The surface this nanobody covers is made of beta strands and their neighbouring loops, on the Down syndrome cell adhesion molecule-like protein 1 homolog from Schizophora flies. All structures and binding changes here are computed by a model that judges predicted interfaces, and none is measured.

Target: MPRELRCKAKNKAASSEYSAALIVNVPPKITPFDFGDTPTNVEDSVSVMCLIANGDLPIDIEWFFNDYGISSYSGINVVKGGKRNSVLSIDSVQARHAGKYSCRAKNHAAAVNYTTELIVNGTPTS

Starting nanobody: QVQLQESGGGLVQAGDSLRLSCAASGRTSSINTMGWFRQAPGKEREFVAGIDRSGSDTHYADFVKGRFTISRDNVKNTVYLQMNSLKPEDTAVYYCAASNLNYIPFGAGGYDYWGQGTQVTVSS

A model of the two together, with the target as the first chain:
């Protein structure tokens, strides 16, 4: 119900009354996502969306591949679709794209993380 | 049911390093997120760093990025805060905190268990 429980102080112009503020900060909530039930073939196209279903704005959304920022990897595109979503796309999946993909959503209240794995058929074991 | 005990505080000079430890005991299976807060005299308790159960997701307050590192050892049920390049403004009581939440709250209200605190004093 209330995203913020707050009694504002009335001492702006003429009021001398003061009441305690109850501030409720709503953390981000990430809608679960995955790359599907079966491994992806090399050259397939894949896309996932990190949707922030709830949480106080502004929300910072970042993507990580195997715990590193996504900008480090060729062939992975990220597009922000508004204040509450970010889409990660790989137009042509290669073996190097196999691994863990994490979306981190952060606002003033919390940092929240959701991780899924991309499995690519024919991925060499390291 | 969960007890947290900090150690490693002390008096150091600006530029020095300290490592804080926080040992958890009791029913530690209920602990997911752990964090460090600090409180200087006359100030509110503020978030310093947090870490999830796996140890791979961490977050730091803006003022500590690059100088402090949080880590945990789930075999020892211990969380650490490595503090490098300490400044006089880092002087505070440092508290360990724990939560059953599966994310990292930045507010003290997100944490159910607290240690008694350890004093860190950084002289110029």
């Amino acid at each position: 119900m209330p995203r913020e429980l707050r009694c504002k102080a009335k001492n702006k112009a003429a009021s001398s009354e003061y009441s305690a503020a109850l501030i409720v900060n709503v953390p981000p909530k990430i809608t679960p996502f995955d790359f599907g039930d079966t491994p992806t073939n090399v050259e397939d196209s894949v896309s996932v969306m990190c949707l922030i279903a709830n949480g106080d704005l502004p929300i910072d959304i970042e993507w990580f591949f195997n715990d590193y920022g996504i900008s480090s990897y060729s062939g992975i595109n990220v597009v922000k679709g508004g204040k509450r979503n970010s889409v990660l796309s790989i137009d042509s999946v290669q073996a190097r794209h196999a691994g863990k993909y994490s979306c981190r959503a952060k606002n003033h209240a919390a940092a929240v993380n959701y991780t899924t794995e991309l499995i690519v058929n024919g991925t060499p074991t390291s | 049911q969960v007890q947290l005990q900090e150690s490693g505080g002390g008096l150091v000079q600006a530029g020095d390093s300290l490592r804080l430890s926080c040992a958890a005991s009791g029913r530690t299976s209920s602990i997911n997120t752990m964090g460090w807060f600090r409180q200087a005299p006359g100030k509110e308790r503020e978030f310093v760093a947090g870490i999830d159960r796996s140890g791979s997701d961490t977050h730091y307050a803006d003022f500590v990025k690059g100088r402090f590192t949080i880590s945990r050892d789930n075999v020892k049920n211990t969380v650490y805060l490595q503090m490098n390049s300490l400044k006089p403004e880092d002087t505070a009581v440092y508290y360990c905190a724990a939560s059953n939440l599966n994310y990292i709250p930045f507010g003290a209200g997100g944490y159910d268990y607290w240690g008694q605190g350890t004093q860190v004093t950084v002289s110029s």

Numbering runs sequentially along each chain, without an antibody scheme. At the start, the binder's CDR3 loop lies along the target's His108 to Val112, while CDR2 reaches target Lys106, Ala111 and Asn113. Each candidate is built from the template, the best design so far, and compared with it.

What does I104E do in CDR3, where the binder's Ile104 forms a backbone-to-backbone hydrogen bond with the target's Ala111?

Prediction: The effect is negative, and the model cannot place the candidate with confidence. Glutamate has the same backbone groups, so the side chain is the likely cause. A charge may be costly beside a backbone pairing that benefits from being shielded from water.

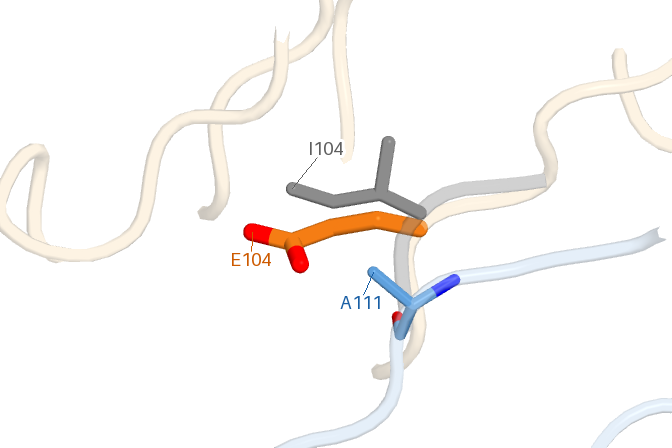
I104E is overlaid on the template's pose beside target Ala111, with the old side chain gray, the new one orange and target residues blue. Dashes in these pictures mark polar contacts in a single prediction; a bond that most other predictions lack is treated as absent in the text.

The binder's Tyr103, also in CDR3, rests against the target's Pro27, Ala110 and Val112. How does Y103W fare?

Prediction: This is expected to be a weaker binder, with no reliable pose. The nonpolar patch suits an aromatic ring, but tryptophan's larger double ring may not fit the space, and the tyrosine hydroxyl is gone too.

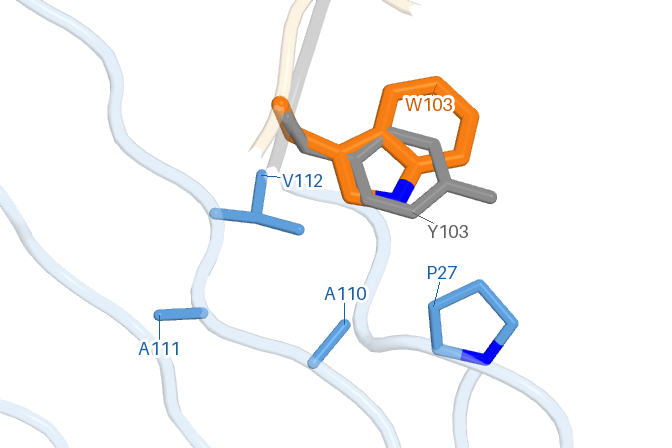
Y103W is overlaid on the template's pose near target Pro27, Ala110, Ala111 and Val112.

What happens when D57R and F106Y come together? The binder's Asp57, in CDR2, lies against target Asn113. Its Phe106, in CDR3, covers target Lys106 and His108 through Ala111, and pairs its backbone with Ala109.

Prediction: Binding is reduced, and the pose is uncertain. One mutation reverses a charge and the other brings a hydroxyl to an alanine-rich surface. Either could be responsible.

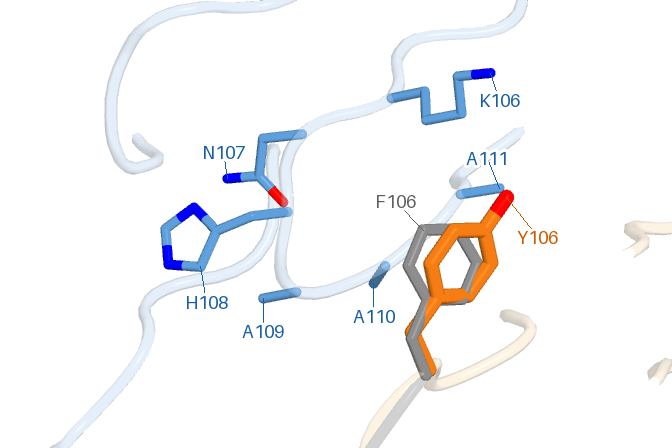
F106Y is overlaid on the template's pose along target Lys106 to Ala111.

What about F106R alone, replacing the binder's ring that spans target Lys106 and His108 through Ala111?

Prediction: The effect is negative, and no dependable pose emerges. Arginine would put a positive charge near the target's lysine and onto alanines that cannot compensate for it, which is probably a poor trade for a nonpolar ring.

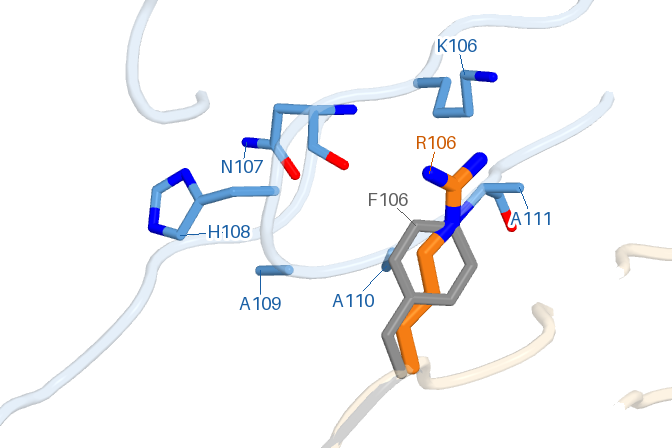
F106R is overlaid on the template's pose beside target Lys106 to Ala111.

F106V keeps that binder position hydrophobic. How does valine compare with phenylalanine on the same stretch around target Ala109?

Prediction: Binding is reduced, again without a trustworthy pose. Hydrophobicity alone seems insufficient, perhaps because a short, branched side chain cannot cover the surface that a flat ring does.

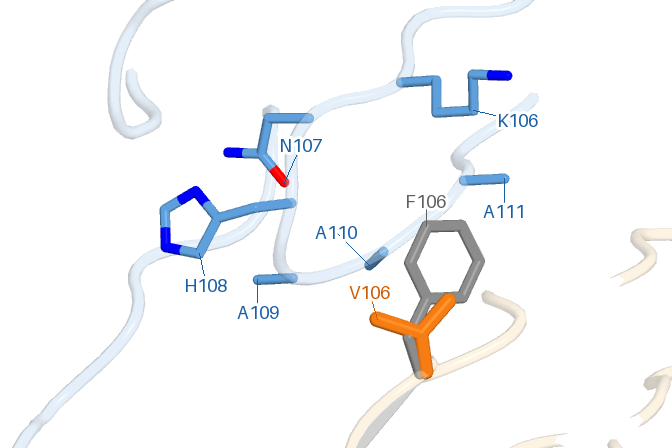
F106V is overlaid on the template's pose against target Lys106 to Ala111.

In CDR2, the binder's Asp57 sits against target Asn113, and its Thr58 only grazes target Arg104. What follows from D57G with T58R?

Prediction: Binding is improved, and this candidate becomes the template. Gly57 keeps only a faint contact with Asn113, and Arg58 brushes target Asp67 and Arg104. The binder's Phe106 also loses its packing against target Lys106. Such light contacts do not explain the gain well. Glycine may relax the loop, or arginine may be drawn toward Asp67, but neither mutation can be credited separately.

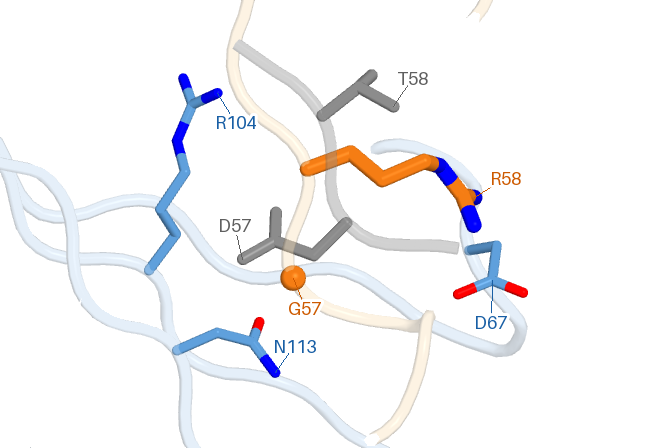
D57G and T58R are shown with target Asp67, Arg104 and Asn113.

Where does Y103F with F106I lead? The binder's Tyr103 contacts target Pro27, Ala110 and Val112, while its Phe106 now covers target His108 through Ala111 and keeps the backbone bond to Ala109.

Prediction: This is expected to be a much weaker binder, and its placement is unresolved. Isoleucine may share valine's difficulty in replacing a ring, though the loss of the tyrosine hydroxyl could also contribute.

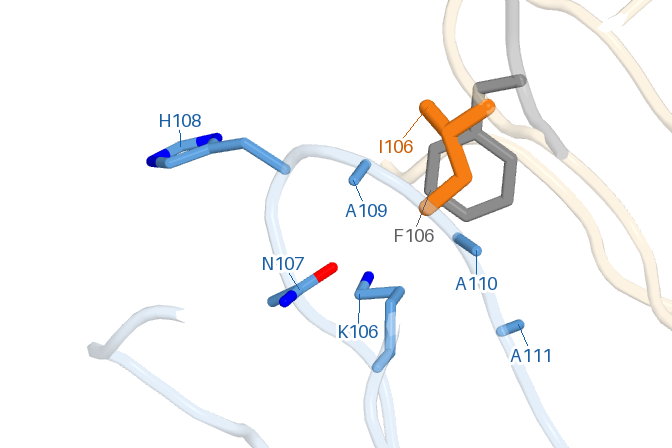
F106I is shown beside target Lys106 to Ala111.

The binder's His59, in CDR2, leans on the target's Lys106 and Ala111. What does H59F change?

Prediction: The effect is positive, and Phe59 joins the template. The new ring lies against target Arg104, Ala111 and Val112. Phenylalanine is less polar than histidine, which plausibly suits the alanine and valine, and an aromatic face can also settle against an arginine side chain.

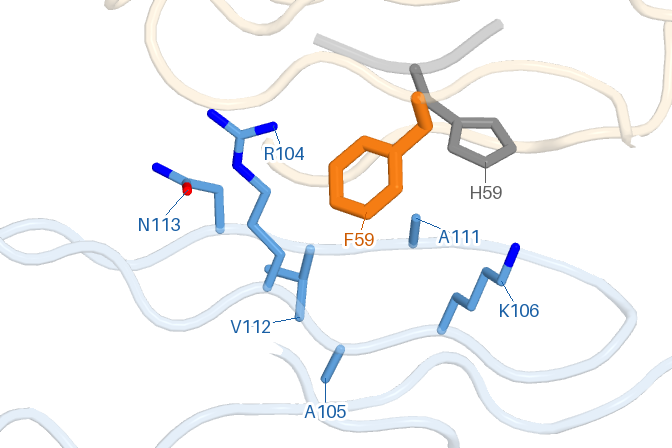
H59F is shown among target Arg104, Lys106, Ala111, Val112 and Asn113.

The binder's Asp52, in CDR2, makes only glancing contact with target Asn113. How does D52W turn out?

Prediction: Binding is sharply reduced, and the model finds no convincing pose. A light contact need not mean spare room. Tryptophan may crowd the target strand or the binder's own loop, and it removes a small polar group that could partner the asparagine.

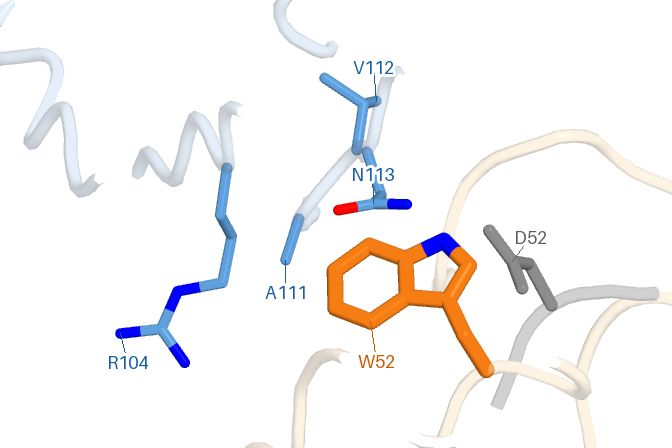
D52W is shown near target Arg104, Ala111, Val112 and Asn113.

In this template, the binder's Phe106 again reaches target Lys106, along with His108 through Ala111. What is the result of F106N?

Prediction: The effect is strongly negative, with the pose left in doubt. Asparagine could still offer its backbone to target Ala109, but its small polar amide probably replaces little of the ring's packing.

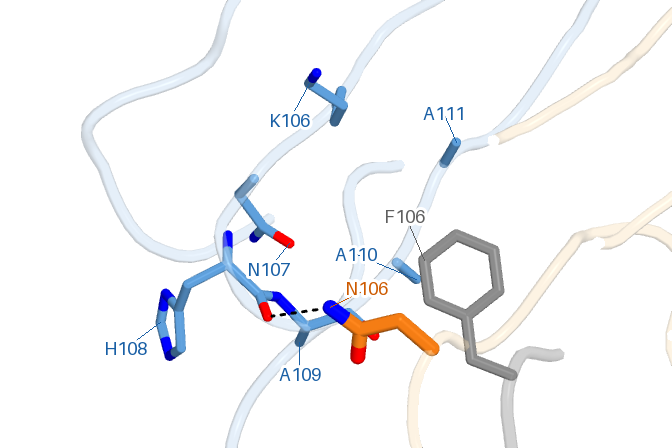
F106N is shown alongside target Lys106 to Ala111.

The binder's Ser56, in CDR2, hydrogen-bonds to target Arg104 through its backbone. What comes of S56W?

Prediction: This is expected to be a stronger binder, and Trp56 is carried forward. The backbone bond survives, and the indole spreads over target Asn66, Asp67, Lys100 and Thr115. The gain likely comes from covering surface that serine cannot reach. Even polar residues offer carbon atoms for a broad ring to rest on.

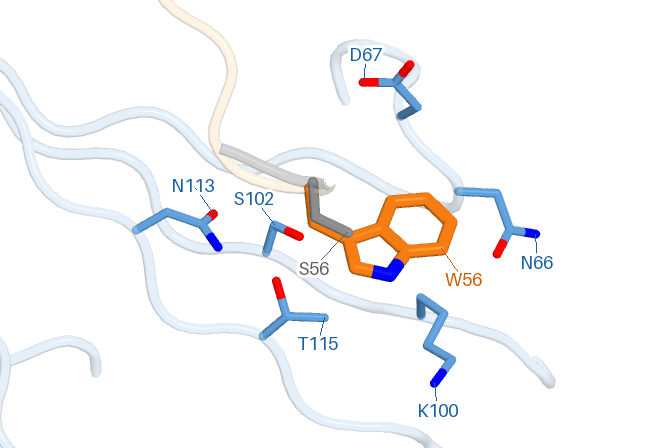
S56W is shown with target Asn66, Asp67, Lys100, Ser102, Asn113 and Thr115.

What if W56R is combined with P105Q? The binder's Trp56 has the broad footing on target Asn66, Asp67, Lys100 and Thr115, while its Pro105, in CDR3, just skims target Ala109 and Ala110.

Prediction: Binding is greatly reduced. Arg56 keeps the backbone bond to target Arg104 and forms a salt bridge with Asp67, but it gives up the other packing and comes close to the positive Lys100. Elsewhere, binder Arg58 loses the salt bridge it has with Asp67 in the template, Asp52 loses its hydrogen bond to target Asn113, and Phe59 slips off target Val112. Gln105 touches the alanines as lightly as proline does. The contacts point toward W56R, whose salt bridge seems merely to displace an existing one, although the pair leaves that unproven.

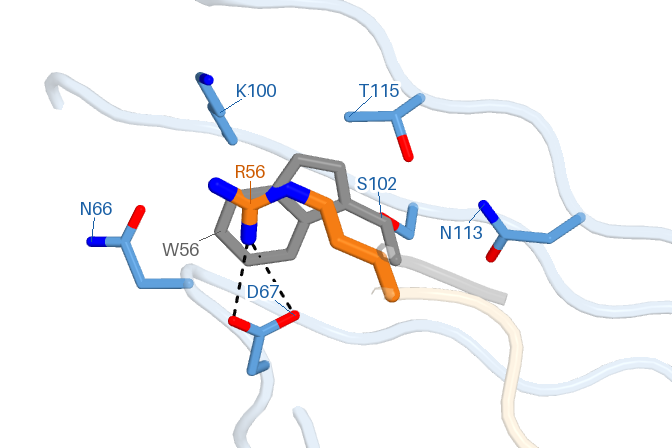
W56R is shown near target Asn66, Asp67, Lys100 and Thr115.

Back in CDR3, the binder's Ile104 pairs its backbone with target Ala111, and its Gly107 sits at the fringe of target Ala109. What do I104V and G107R do together?

Prediction: Binding is essentially unchanged, so the template stays. Val104 preserves the backbone bond, and Arg107 only brushes target Asn25 and Ala109. Valine is nonpolar and beta-branched like isoleucine, which may be why it appears acceptable where glutamate does not.

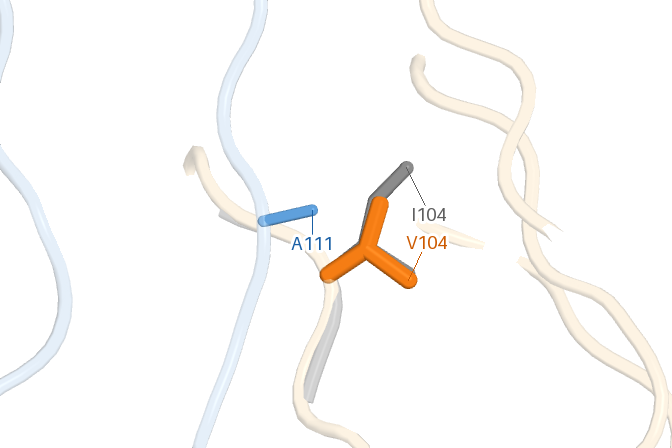
I104V is shown next to target Ala111.

How does P105A alone affect the design, given the slight contact of the binder's Pro105 with target Ala109 and Ala110?

Prediction: The effect is neutral, and the template keeps its proline. Ala105 grazes the same alanines, suggesting that the proline ring is needed neither for packing nor for holding the loop in shape.

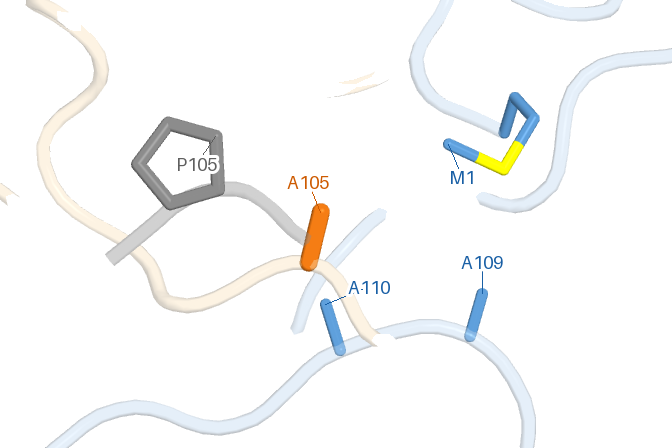
P105A is shown with target Met1, Ala109 and Ala110.

What happens with G57N and F106G? The binder's Gly57 lightly meets target Arg104 and Asn113, while its Phe106 covers target Lys106 and His108 through Ala111 and bonds to the Ala109 backbone.

Prediction: This candidate is expected to be a far weaker binder, and it has no credible pose. Removing the ring and loosening CDR3 is a plausible cause, in line with the other replacements of Phe106, but Asn57 may play a part.

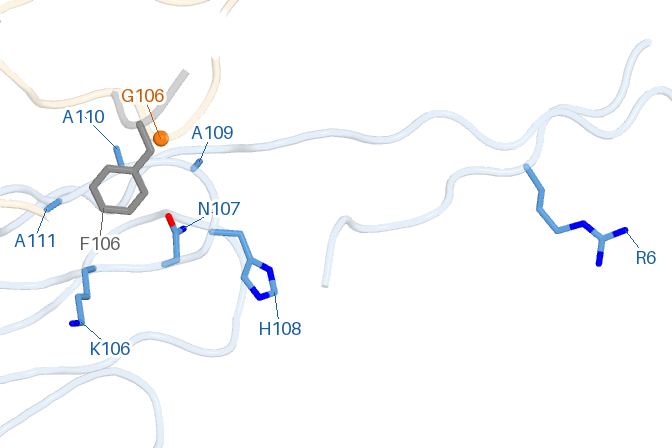
F106G is shown with target Arg6 and Lys106 to Ala111.

And what does G107R do by itself, where the binder's glycine scarcely reaches target Ala109?

Prediction: Binding is about unchanged, and the mutation is not kept. Arg107 has the same marginal contact with Ala109, so its side chain probably stays mostly in solvent. This also suggests that the earlier pairing with I104V hides no large opposing effects.

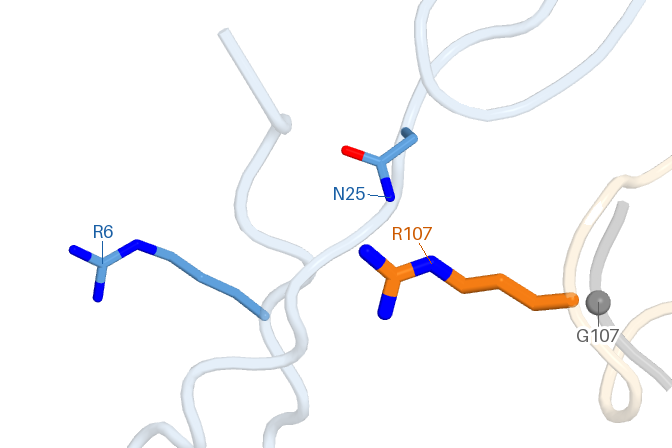
G107R is shown with target Arg6 and Asn25.

The best design overall carries S56W, D57G, T58R and H59F, all in CDR2. It is predicted to be a much stronger binder than the starting nanobody, with moderate confidence in the modelled interface.

Final sequence: QVQLQESGGGLVQAGDSLRLSCAASGRTSSINTMGWFRQAPGKEREFVAGIDRSGWGRFYADFVKGRFTISRDNVKNTVYLQMNSLKPEDTAVYYCAASNLNYIPFGAGGYDYWGQGTQVTVSS

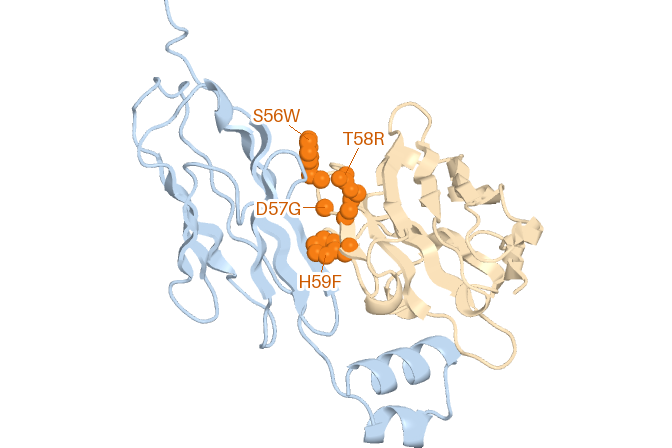
The whole final complex is shown with the target pale blue, the binder pale orange and the side chains that differ from the start as orange spheres.

What, then, does this target want? The predictions favor a CDR3 that pairs its backbone with target Ala109 and Ala111, with phenylalanine at binder position 106 over the alanine-rich stretch and tyrosine at 103 against target Pro27, Ala110 and Val112. Binder position 104 appears to suit a branched nonpolar residue, while 105 accepts alanine and 107 accepts arginine without gain.

In CDR2, the predictions favor aromatic packing, with tryptophan at 56 across target Asn66, Asp67, Lys100 and Thr115, and phenylalanine at 59 against target Arg104, Ala111 and Val112. The binder's Gly57 and Arg58 are supported as a pair, with Arg58 bridging to target Asp67 and bonding through its backbone to target Arg104, despite their like charges. The binder's small Asp52 supplies a hydrogen bond to target Asn113.

The predictions argue against replacing the binder's Phe106, putting tryptophan at 52 or 103, placing glutamate at 104 and, less certainly, trading the broad ring at 56 for a salt bridge.